# Designing a minibinder for a Megasphaera YopX domain protein

The target is a YopX protein domain-containing protein from Megasphaera.

Target sequence: MDTQWIDYRAWHHDKKVMIHVSEIDFRKHRIKGRAKDEVISARFDEVTLMPWTTYYDDSHDDVMIYEGDIVEVTHKDMKKRFVIDNEMGILLARCIADDLYPFVTFDLAMLLDDDERIKVIGNAYENPELLEMKEV

Starting binder: RRRRGEISEERKGKIFLIVLRKLREHGQRLSDAQVRRNQRAVSGQLSPEQAERLAAAVEELLAARRQ

A model of the two together, with the target as the first chain:
Amino acid sequence: MDTQWIDYRAWHHDKKVMIHVSEIDFRKHRIKGRAKDEVISARFDEVTLMPWTTYYDDSHDDVMIYEGDIVEVTHKDMKKRFVIDNEMGILLARCIADDLYPFVTFDLAMLLDDDERIKVIGNAYENPELLEMKEV
Amino acid sequence: RRRRGEISEERKGKIFLIVLRKLREHGQRLSDAQVRRNQRAVSGQLSPEQAERLAAAVEELLAARRQ
């Protein structure tokens, strides 16, 4: 029996809100979900869909990691930030210091090492300011 | 929390292609030192043969700059 859990988040381009998706209608090309206390229905072209990666971060709250999330990875007290992407069906963490490290992208499963801590600190849509980190 | 799994050879192949694409797209604007630093950072994900092929691609890029 397949026990995989499917979950999506959707960024509404015009409304500038994150929708926690409850319904996807592939025939009508619409989604429906909640943004704060409001139920929102939107067409596919009005949103960017972000699948849940099926992984959780290492914080106390076990935050779900979605595509588009910005994560902070701590290894031996050094912290680096990555954006979660999907390329060729591979979930990747792409280094946000891409002016210096444009090749530096890692398999997400590799970064979920027991010796490293991964914490969701935002996402590229609600928190674009986090993409301008000058420190490693 | 899930423990780190082994990276399959198929996934290493896809990661290798992605890294090569990024080298082609961005390598020209980086200094030699920056290119080598990037190369070292990503090579651990690759098979030994793929890491050698990446190193060869890097050396080709750097050699072309000196012409």
């Amino acid at each position: 029996m397949d026990t995989q859990w499917i979950d999506y988040r959707a960024w509404h381009h015009d409304k500038k809100v994150m929708i926690h998706v409850s319904e996807i209608d592939f025939r009508k090309h619409r989604i429906k979900g909640r943004a704060k206390d409001e139920v929102i229905s939107a067409r596919f072209d009005e949103v960017t869909l972000m699948p849940w990666t099926t992984y959780y971060d290492d914080s106390h709250d076990d935050v779900m990691i979605y595509e588009g999330d910005i994560v902070e990875v701590t290894h031996k007290d050094m912290k680096k930030r990555f954006v979660i992407d999907n390329e060729m069906g591979i979930l990747l963490a792409r280094c946000i210091a891409d002016d210096l490290y444009p090749f530096v992208t890692f398999d997400l499963a590799m970064l979920l090492d027991d010796d490293e801590r991964i914490k969701v600190i935002g996402n590229a849509y609600e928190n674009p300011e986090l993409l301008e980190m000058k420190e490693v | 929390r899930r423990r780190r799994g082994e990276i399959s050879e198929e996934r290493k192949g896809k990661i290798f292609l992605i890294v090569l694409r990024k080298l082609r797209e961005h390598g020209q604007r980086l200094s030699d030192a920056q290119v080598r630093r990037n190369q070292r950072a990503v090579s651990g994900q690759l098979s030994p043969e793929q890491a050698e092929r990446l190193a060869a691609a890097v050396e080709e890029l750097l050699a072309a700059r000196r012409q």

All structures and binding effects described here are predicted by computation, and none has been measured.

1. What does Arg21Phe/Leu23Trp/Gly27Tyr do to the starting binder, the first incumbent? Computed binding goes down, and the variant is dropped. Arg21 forms a salt bridge with the target's Glu87, and Leu23 rests against its Phe103, while Gly27 has no steady partner. Losing the bridge or crowding the helix with rings could be responsible, but the variant cannot be placed reliably.

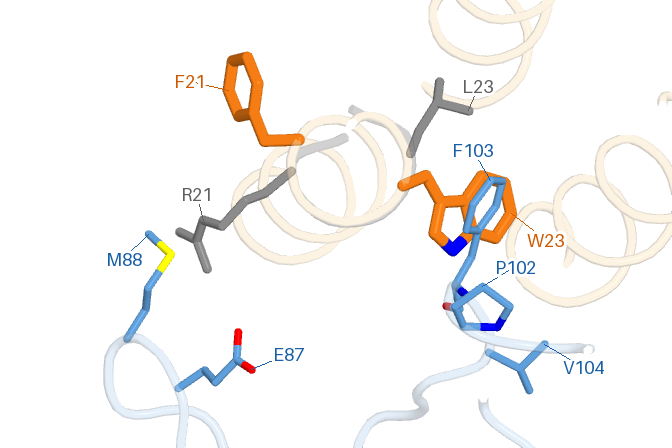
Leu23Trp and Arg21Phe near target Glu87 and Phe103, overlaid on the earlier pose, with old side chains gray, new ones orange and target residues blue. Each close-up shows one of several predicted models, with close polar atoms joined by dashes; the description keeps to bonds found in a majority of the models.

2. How does Arg2Phe/Ile18Met/Leu30Ala fare? It lowers computed binding and is discarded. Arg2 only grazes the target, but Ile18 covers target Glu87, Met88 and Leu92, and Leu30 covers Pro102 and Phe103. The new pose is uncertain, though alanine is probably too small to replace leucine's hydrophobic contact.

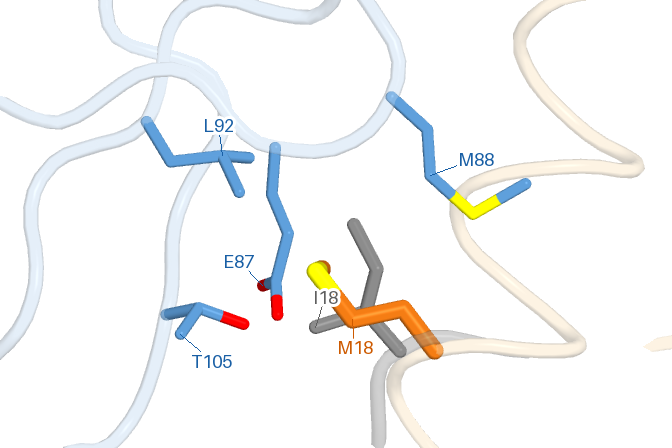
Ile18Met with target Glu87, Met88, Leu92 and Thr105.

3. What comes of Val19Leu alone? Computed binding goes up, making this the incumbent. Valine brushes the target's Phe103, and the longer leucine also brushes Thr105, while binder Arg4 loses contact with target Asp113. Extra reach may help, but such light contacts hardly explain the gain.

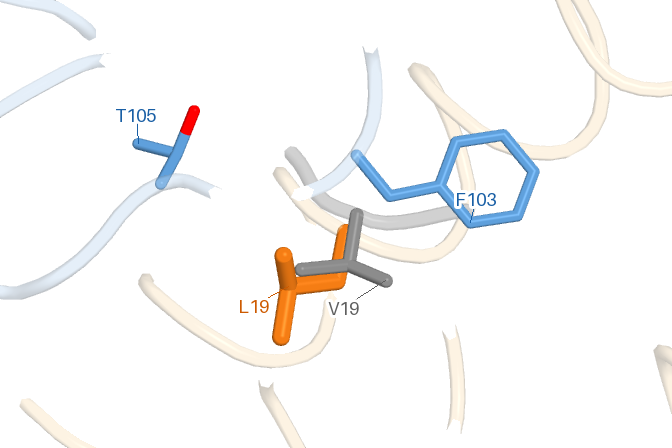
Val19Leu with target Phe103 and Thr105.

4. Where does Arg11Glu/Lys22Val/Pro48Glu lead? Computed binding falls steeply, so the incumbent stays. Arg11 and Lys22 form salt bridges with target Asp107 and Glu87, respectively, whereas Pro48 has no steady contact. No dependable pose emerges, but removing both bridges and setting an acid near Asp107 plausibly hurts.

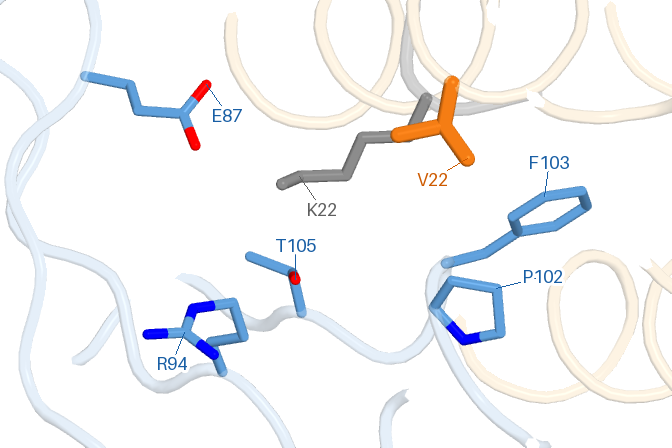
Lys22Val near target Glu87, Phe103 and Thr105, overlaid on the earlier pose.

5. What is the effect of Gly13Ala/Ile15Met? Computed binding rises, and both changes are kept. Ile15 touches only the target's Asp107, while flexible methionine also reaches Leu92, Thr105 and Phe106. Binder Asn38 gains a hydrogen bond to the target's Val104 backbone. Ala13 makes no steady contact but may stabilize the first helix, so the credit cannot be divided.

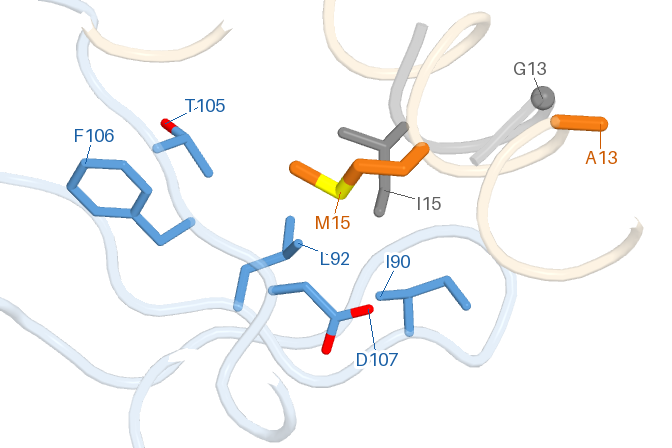
Ile15Met and Gly13Ala with target Leu92, Thr105, Phe106 and Asp107.

6. What happens with Ile18Leu/Leu19Phe/Gln45His? A large drop in computed binding rules it out. The changes reshape two hydrophobic side chains and remove Gln45, which hydrogen-bonds to the target backbone at Thr105 and Asp107. Histidine may be unable to copy that geometry, although the variant's placement is too uncertain to tell.

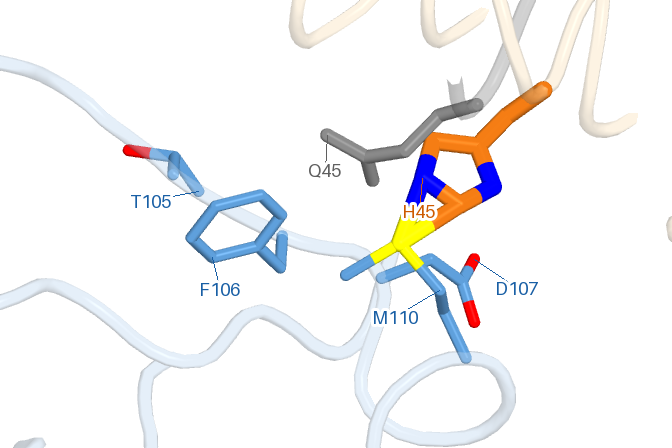
Gln45His with target Thr105, Phe106, Asp107 and Met110.

7. Which way does Lys22Glu/Leu30Ile/Ala41Gln move computed binding? It goes up, and the variant becomes the incumbent. Residue 22 trades its salt bridge with target Glu87 for one with Arg94 and hydrogen-bonds to Thr105, which may offset placing two acids close together. Residue 30 shifts from the target's Phe103 to Leu100, keeping Pro102. Gln41 hydrogen-bonds to target Lys80, where alanine simply leaned on Tyr101. Any of the three could contribute.

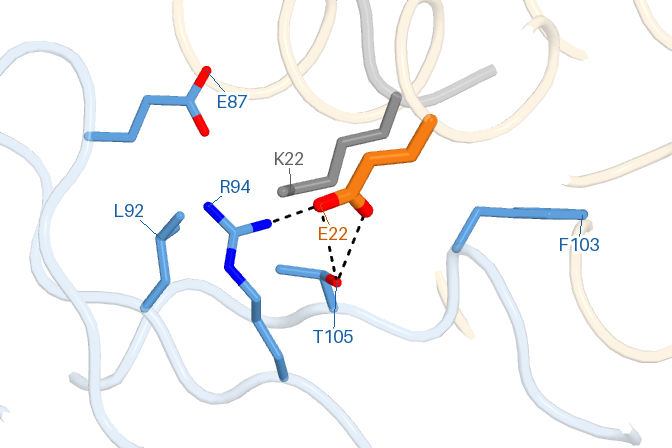
Lys22Glu with target Glu87, Arg94, Phe103 and Thr105.

8. How does Arg11Gln/Ile18Val/Arg21His compare? Computed binding is far lower, and the incumbent holds. The arginines pair with target Asp107 and Glu87, which glutamine and mostly neutral histidine cannot do as strongly. Valine also offers less surface to the target's Met88 and Leu92. These are plausible costs, but there is no trustworthy pose to check.

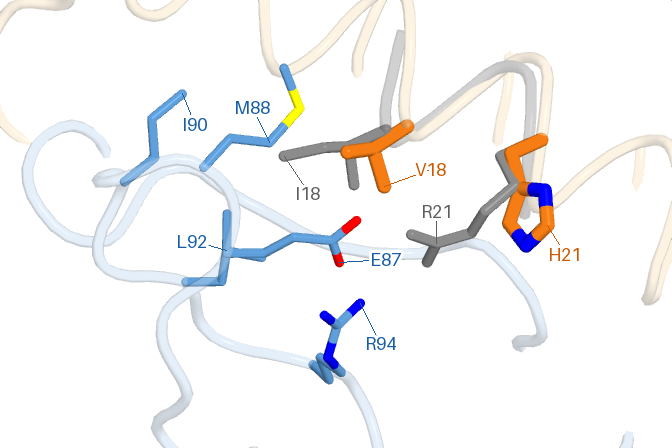
Ile18Val and Arg21His near target Glu87, Met88 and Leu92, overlaid on the earlier pose.

9. What follows from Leu19Asn/Asn38Phe/Val42Ile? Computed binding goes down sharply, and nothing is kept. Asn19 adds a hydrogen bond to the target's Thr105 backbone, but Phe38 cannot make asparagine's bonds to the Leu100 and Pro102 backbone. Ile42 only skims target Val104, whereas valine sits against both Val104 and Phe106. Binder Glu22 also loses its Thr105 bond. One new bond apparently cannot repay these losses.

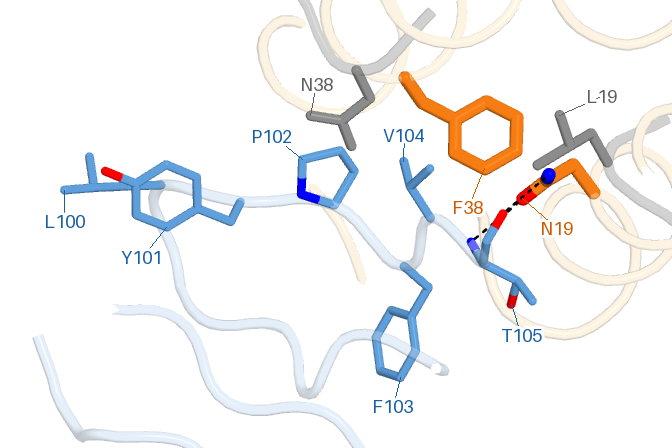
Asn38Phe and Leu19Asn with target Leu100, Pro102, Val104 and Thr105.

10. What does Leu19Lys/Arg21Trp bring? It sends computed binding far down and is rejected. Lysine puts a charge where leucine lies against target Thr105. Tryptophan removes Arg21's like-charge encounter with target Arg94, but also its salt bridge to Glu87. With the pose unresolved, either change could be at fault.

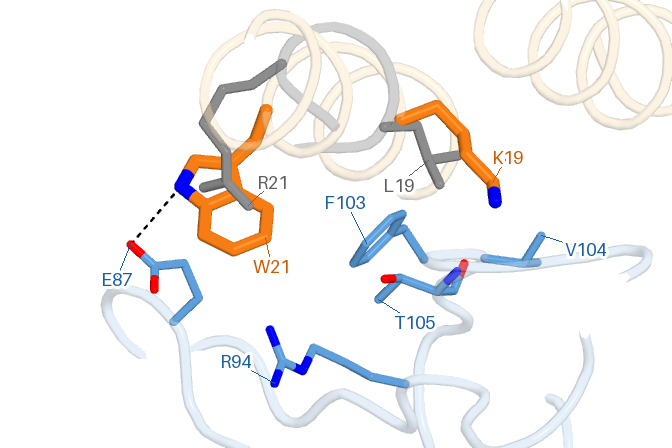
Leu19Lys and Arg21Trp with target Glu87, Arg94 and Thr105.

11. How does the incumbent respond to Arg4Ser/Met15Lys/Ile18Met? Computed binding plunges, so the variant is set aside. Arg4 has no steady partner here, but Met15 and Ile18 both cover the target's Leu92. Although lysine might pair with target Asp107, burying its charge near Leu92 and Phe106 is probably costly. The model settles on no clear arrangement.

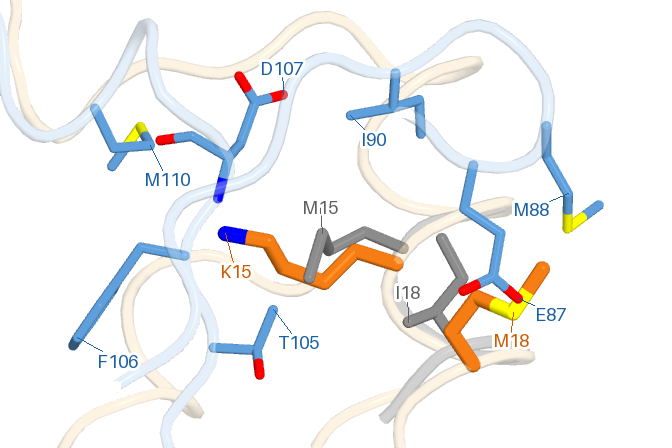
Met15Lys and Ile18Met near target Met88, Phe106 and Asp107, overlaid on the earlier pose.

12. What does Glu22Val do by itself? Computed binding drops heavily, and glutamate stays. The variant has no reliable pose, but valine can form neither the salt bridge to target Arg94 nor the side-chain hydrogen bond to Thr105. Since the original lysine also finds a partner, in target Glu87, this position seems to need a long, charged side chain.

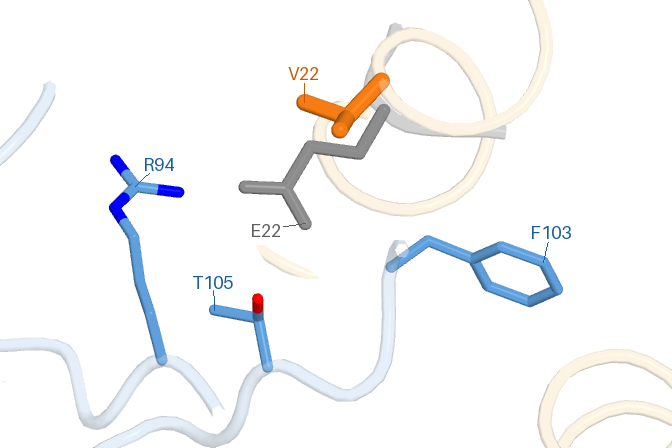
Glu22Val near target Arg94, Phe103 and Thr105, overlaid on the earlier pose.

13. What is the result of Gln34Asn/Gln45Asn? There is a steep fall in computed binding, and neither change survives. Gln34 hydrogen-bonds to the target backbone at Leu100, and Gln45 at Thr105 and Asp107. Asparagine keeps the amide but is one carbon shorter, so reach probably matters at one or both sites, though the new geometry is uncertain.

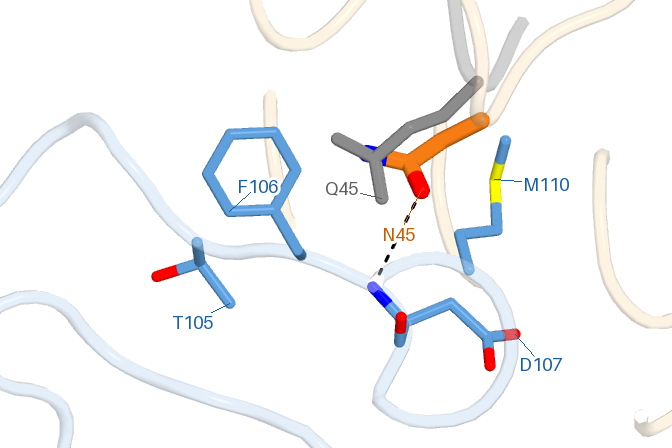
Gln45Asn with target Thr105, Phe106, Asp107 and Met110.

14. What about Arg40Glu? Computed binding is essentially unchanged, and the incumbent remains. Neither side chain on the second helix makes steady contact with the target, which probably explains why reversing the charge matters so little. Binder Lys14 gains a hydrogen bond to the target's Met88 backbone, without evident benefit.

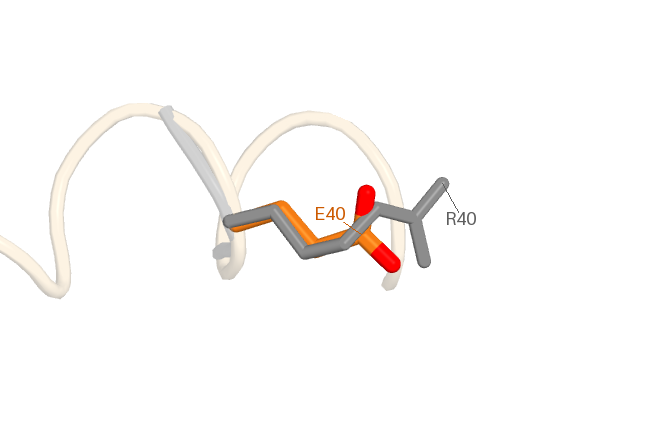
Arg40Glu, with no target residue close enough to be drawn.

15. How does Met15Ile/Glu22Lys/Ile30Leu perform? Computed binding goes down, and these reversions are not adopted. Ile15 keeps only target Asp107, giving up Leu92, Thr105 and Phe106. Lys22 regains the bridge to target Glu87 but loses the Arg94 bridge and the Thr105 hydrogen bond. Leu30 moves from the target's Leu100 back to Phe103. The losses at 15 and 22 are the likelier causes.

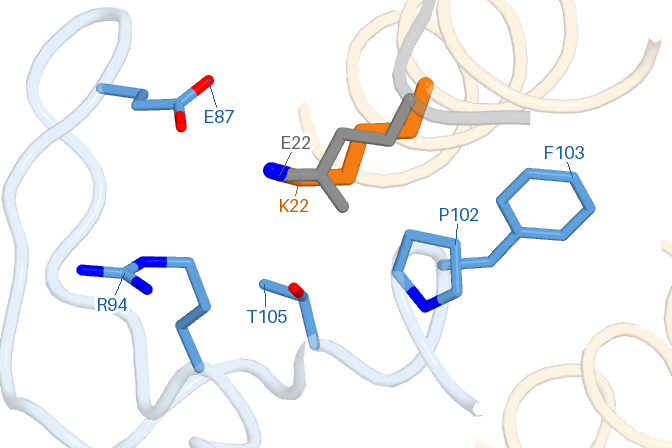
Glu22Lys with target Glu87, Arg94, Phe103 and Thr105.

16. What does Leu19Asn/Glu22Gln/Gln41Pro yield? Much lower computed binding leaves the incumbent in place. Asparagine replaces a hydrophobic contact with target Thr105, and glutamine lacks the charge for the Arg94 bridge. Proline removes the bond to target Lys80 and may kink the second helix. The pose is too doubtful to separate these effects.

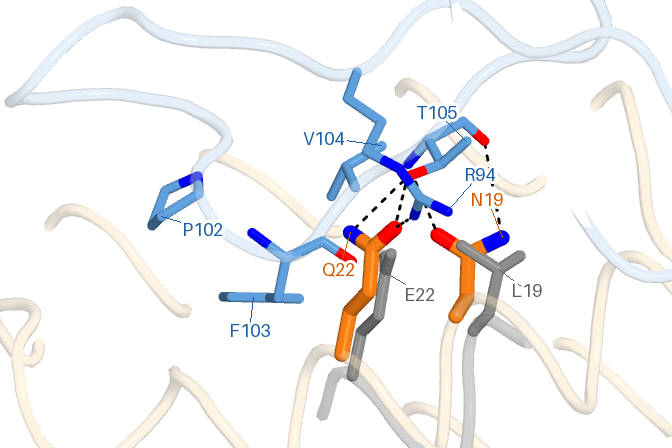
Glu22Gln and Leu19Asn with target Arg94, Phe103 and Thr105.

17. Where does Ile30Leu/Gln50Asp/Leu54Phe take computed binding? It climbs, and all three changes enter the incumbent. Leu30 lies against target Pro102 and Phe103 in place of Leu100 and Pro102. Binder His26 now meets Phe103 and Gln41 meets Tyr101, while binder Glu22 and Leu23 leave Phe103. Positions 50 and 54, on the third helix, have no steady target contact before or after, so any help from them is presumably indirect. The contacts do not single out a cause.

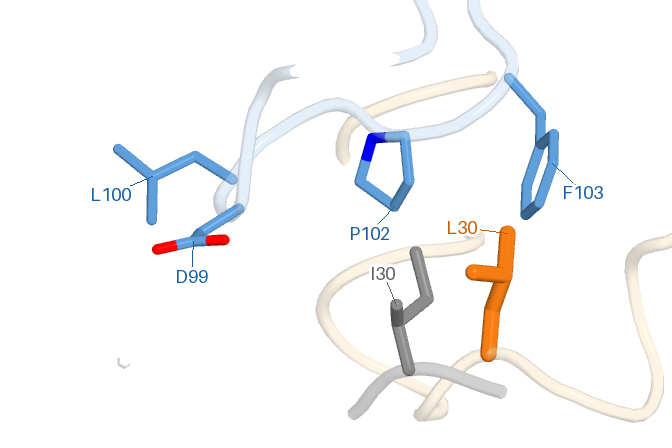
Ile30Leu with target Leu100, Pro102 and Phe103.

18. What is the outcome of Ile7Trp/Asn38Ile/Gln41Phe? Computed binding goes far down, and the variant is discarded. Trp7 and Phe41 keep their predecessors' target partners, Met110 and Tyr101. Ile38 touches target Phe103 but loses the Pro102 backbone bond and the Val104 contact, while binder Met15 slips off Phe106 and Asp107. As in variant 9, a nonpolar residue 38 accompanies a large loss, suggesting that the amide matters.

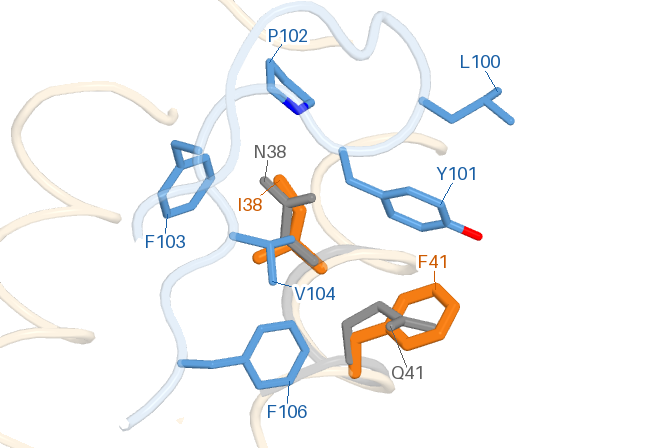
Asn38Ile and Gln41Phe with target Tyr101, Pro102, Phe103 and Val104.

The best design is variant 17, with a confidently modelled interface and computed binding far above the start. It carries Gly13Ala/Ile15Met/Val19Leu/Lys22Glu/Ala41Gln/Gln50Asp/Leu54Phe, with residue 30 back at leucine.

Final binder: RRRRGEISEERKAKMFLILLRELREHGQRLSDAQVRRNQRQVSGQLSPEDAERFAAAVEELLAARRQ

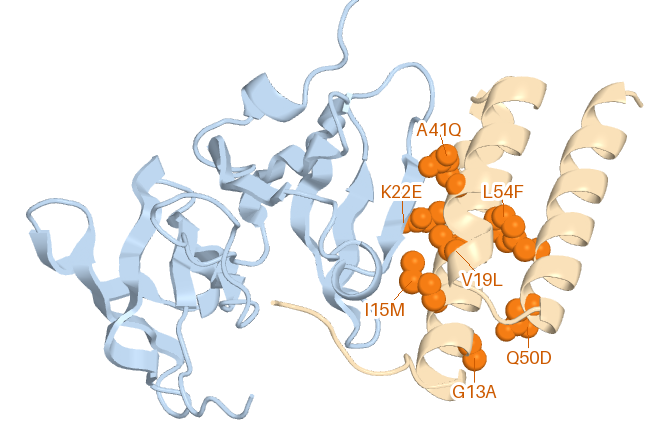
The final complex, with the target pale blue, the binder pale orange and side chains that differ from the start as orange spheres.

What does this target want? On the binder's first helix, the predictions favor hydrophobic Met15, Ile18 and Leu19 over the target's Met88, Leu92, Thr105 and Phe106. Around them they favor matched charges: binder Arg11 with target Asp107, Arg21 with Glu87, and Glu22 with Arg94. In the following loop, binder Leu30 covers target Pro102 and Phe103. On the second helix, they favor amides that reach the target backbone between Asp99 and Asp107, namely Gln34, Asn38 and Gln45, along with compact Val42 against target Val104.

The predictions disfavor removing those salt bridges, putting charge at 15 or 19, shortening the glutamines, and making 38 nonpolar. Most of this evidence comes from combined changes. The firmest single-position lessons are that leucine is predicted to outperform valine at 19, and glutamate to far outperform valine at 22.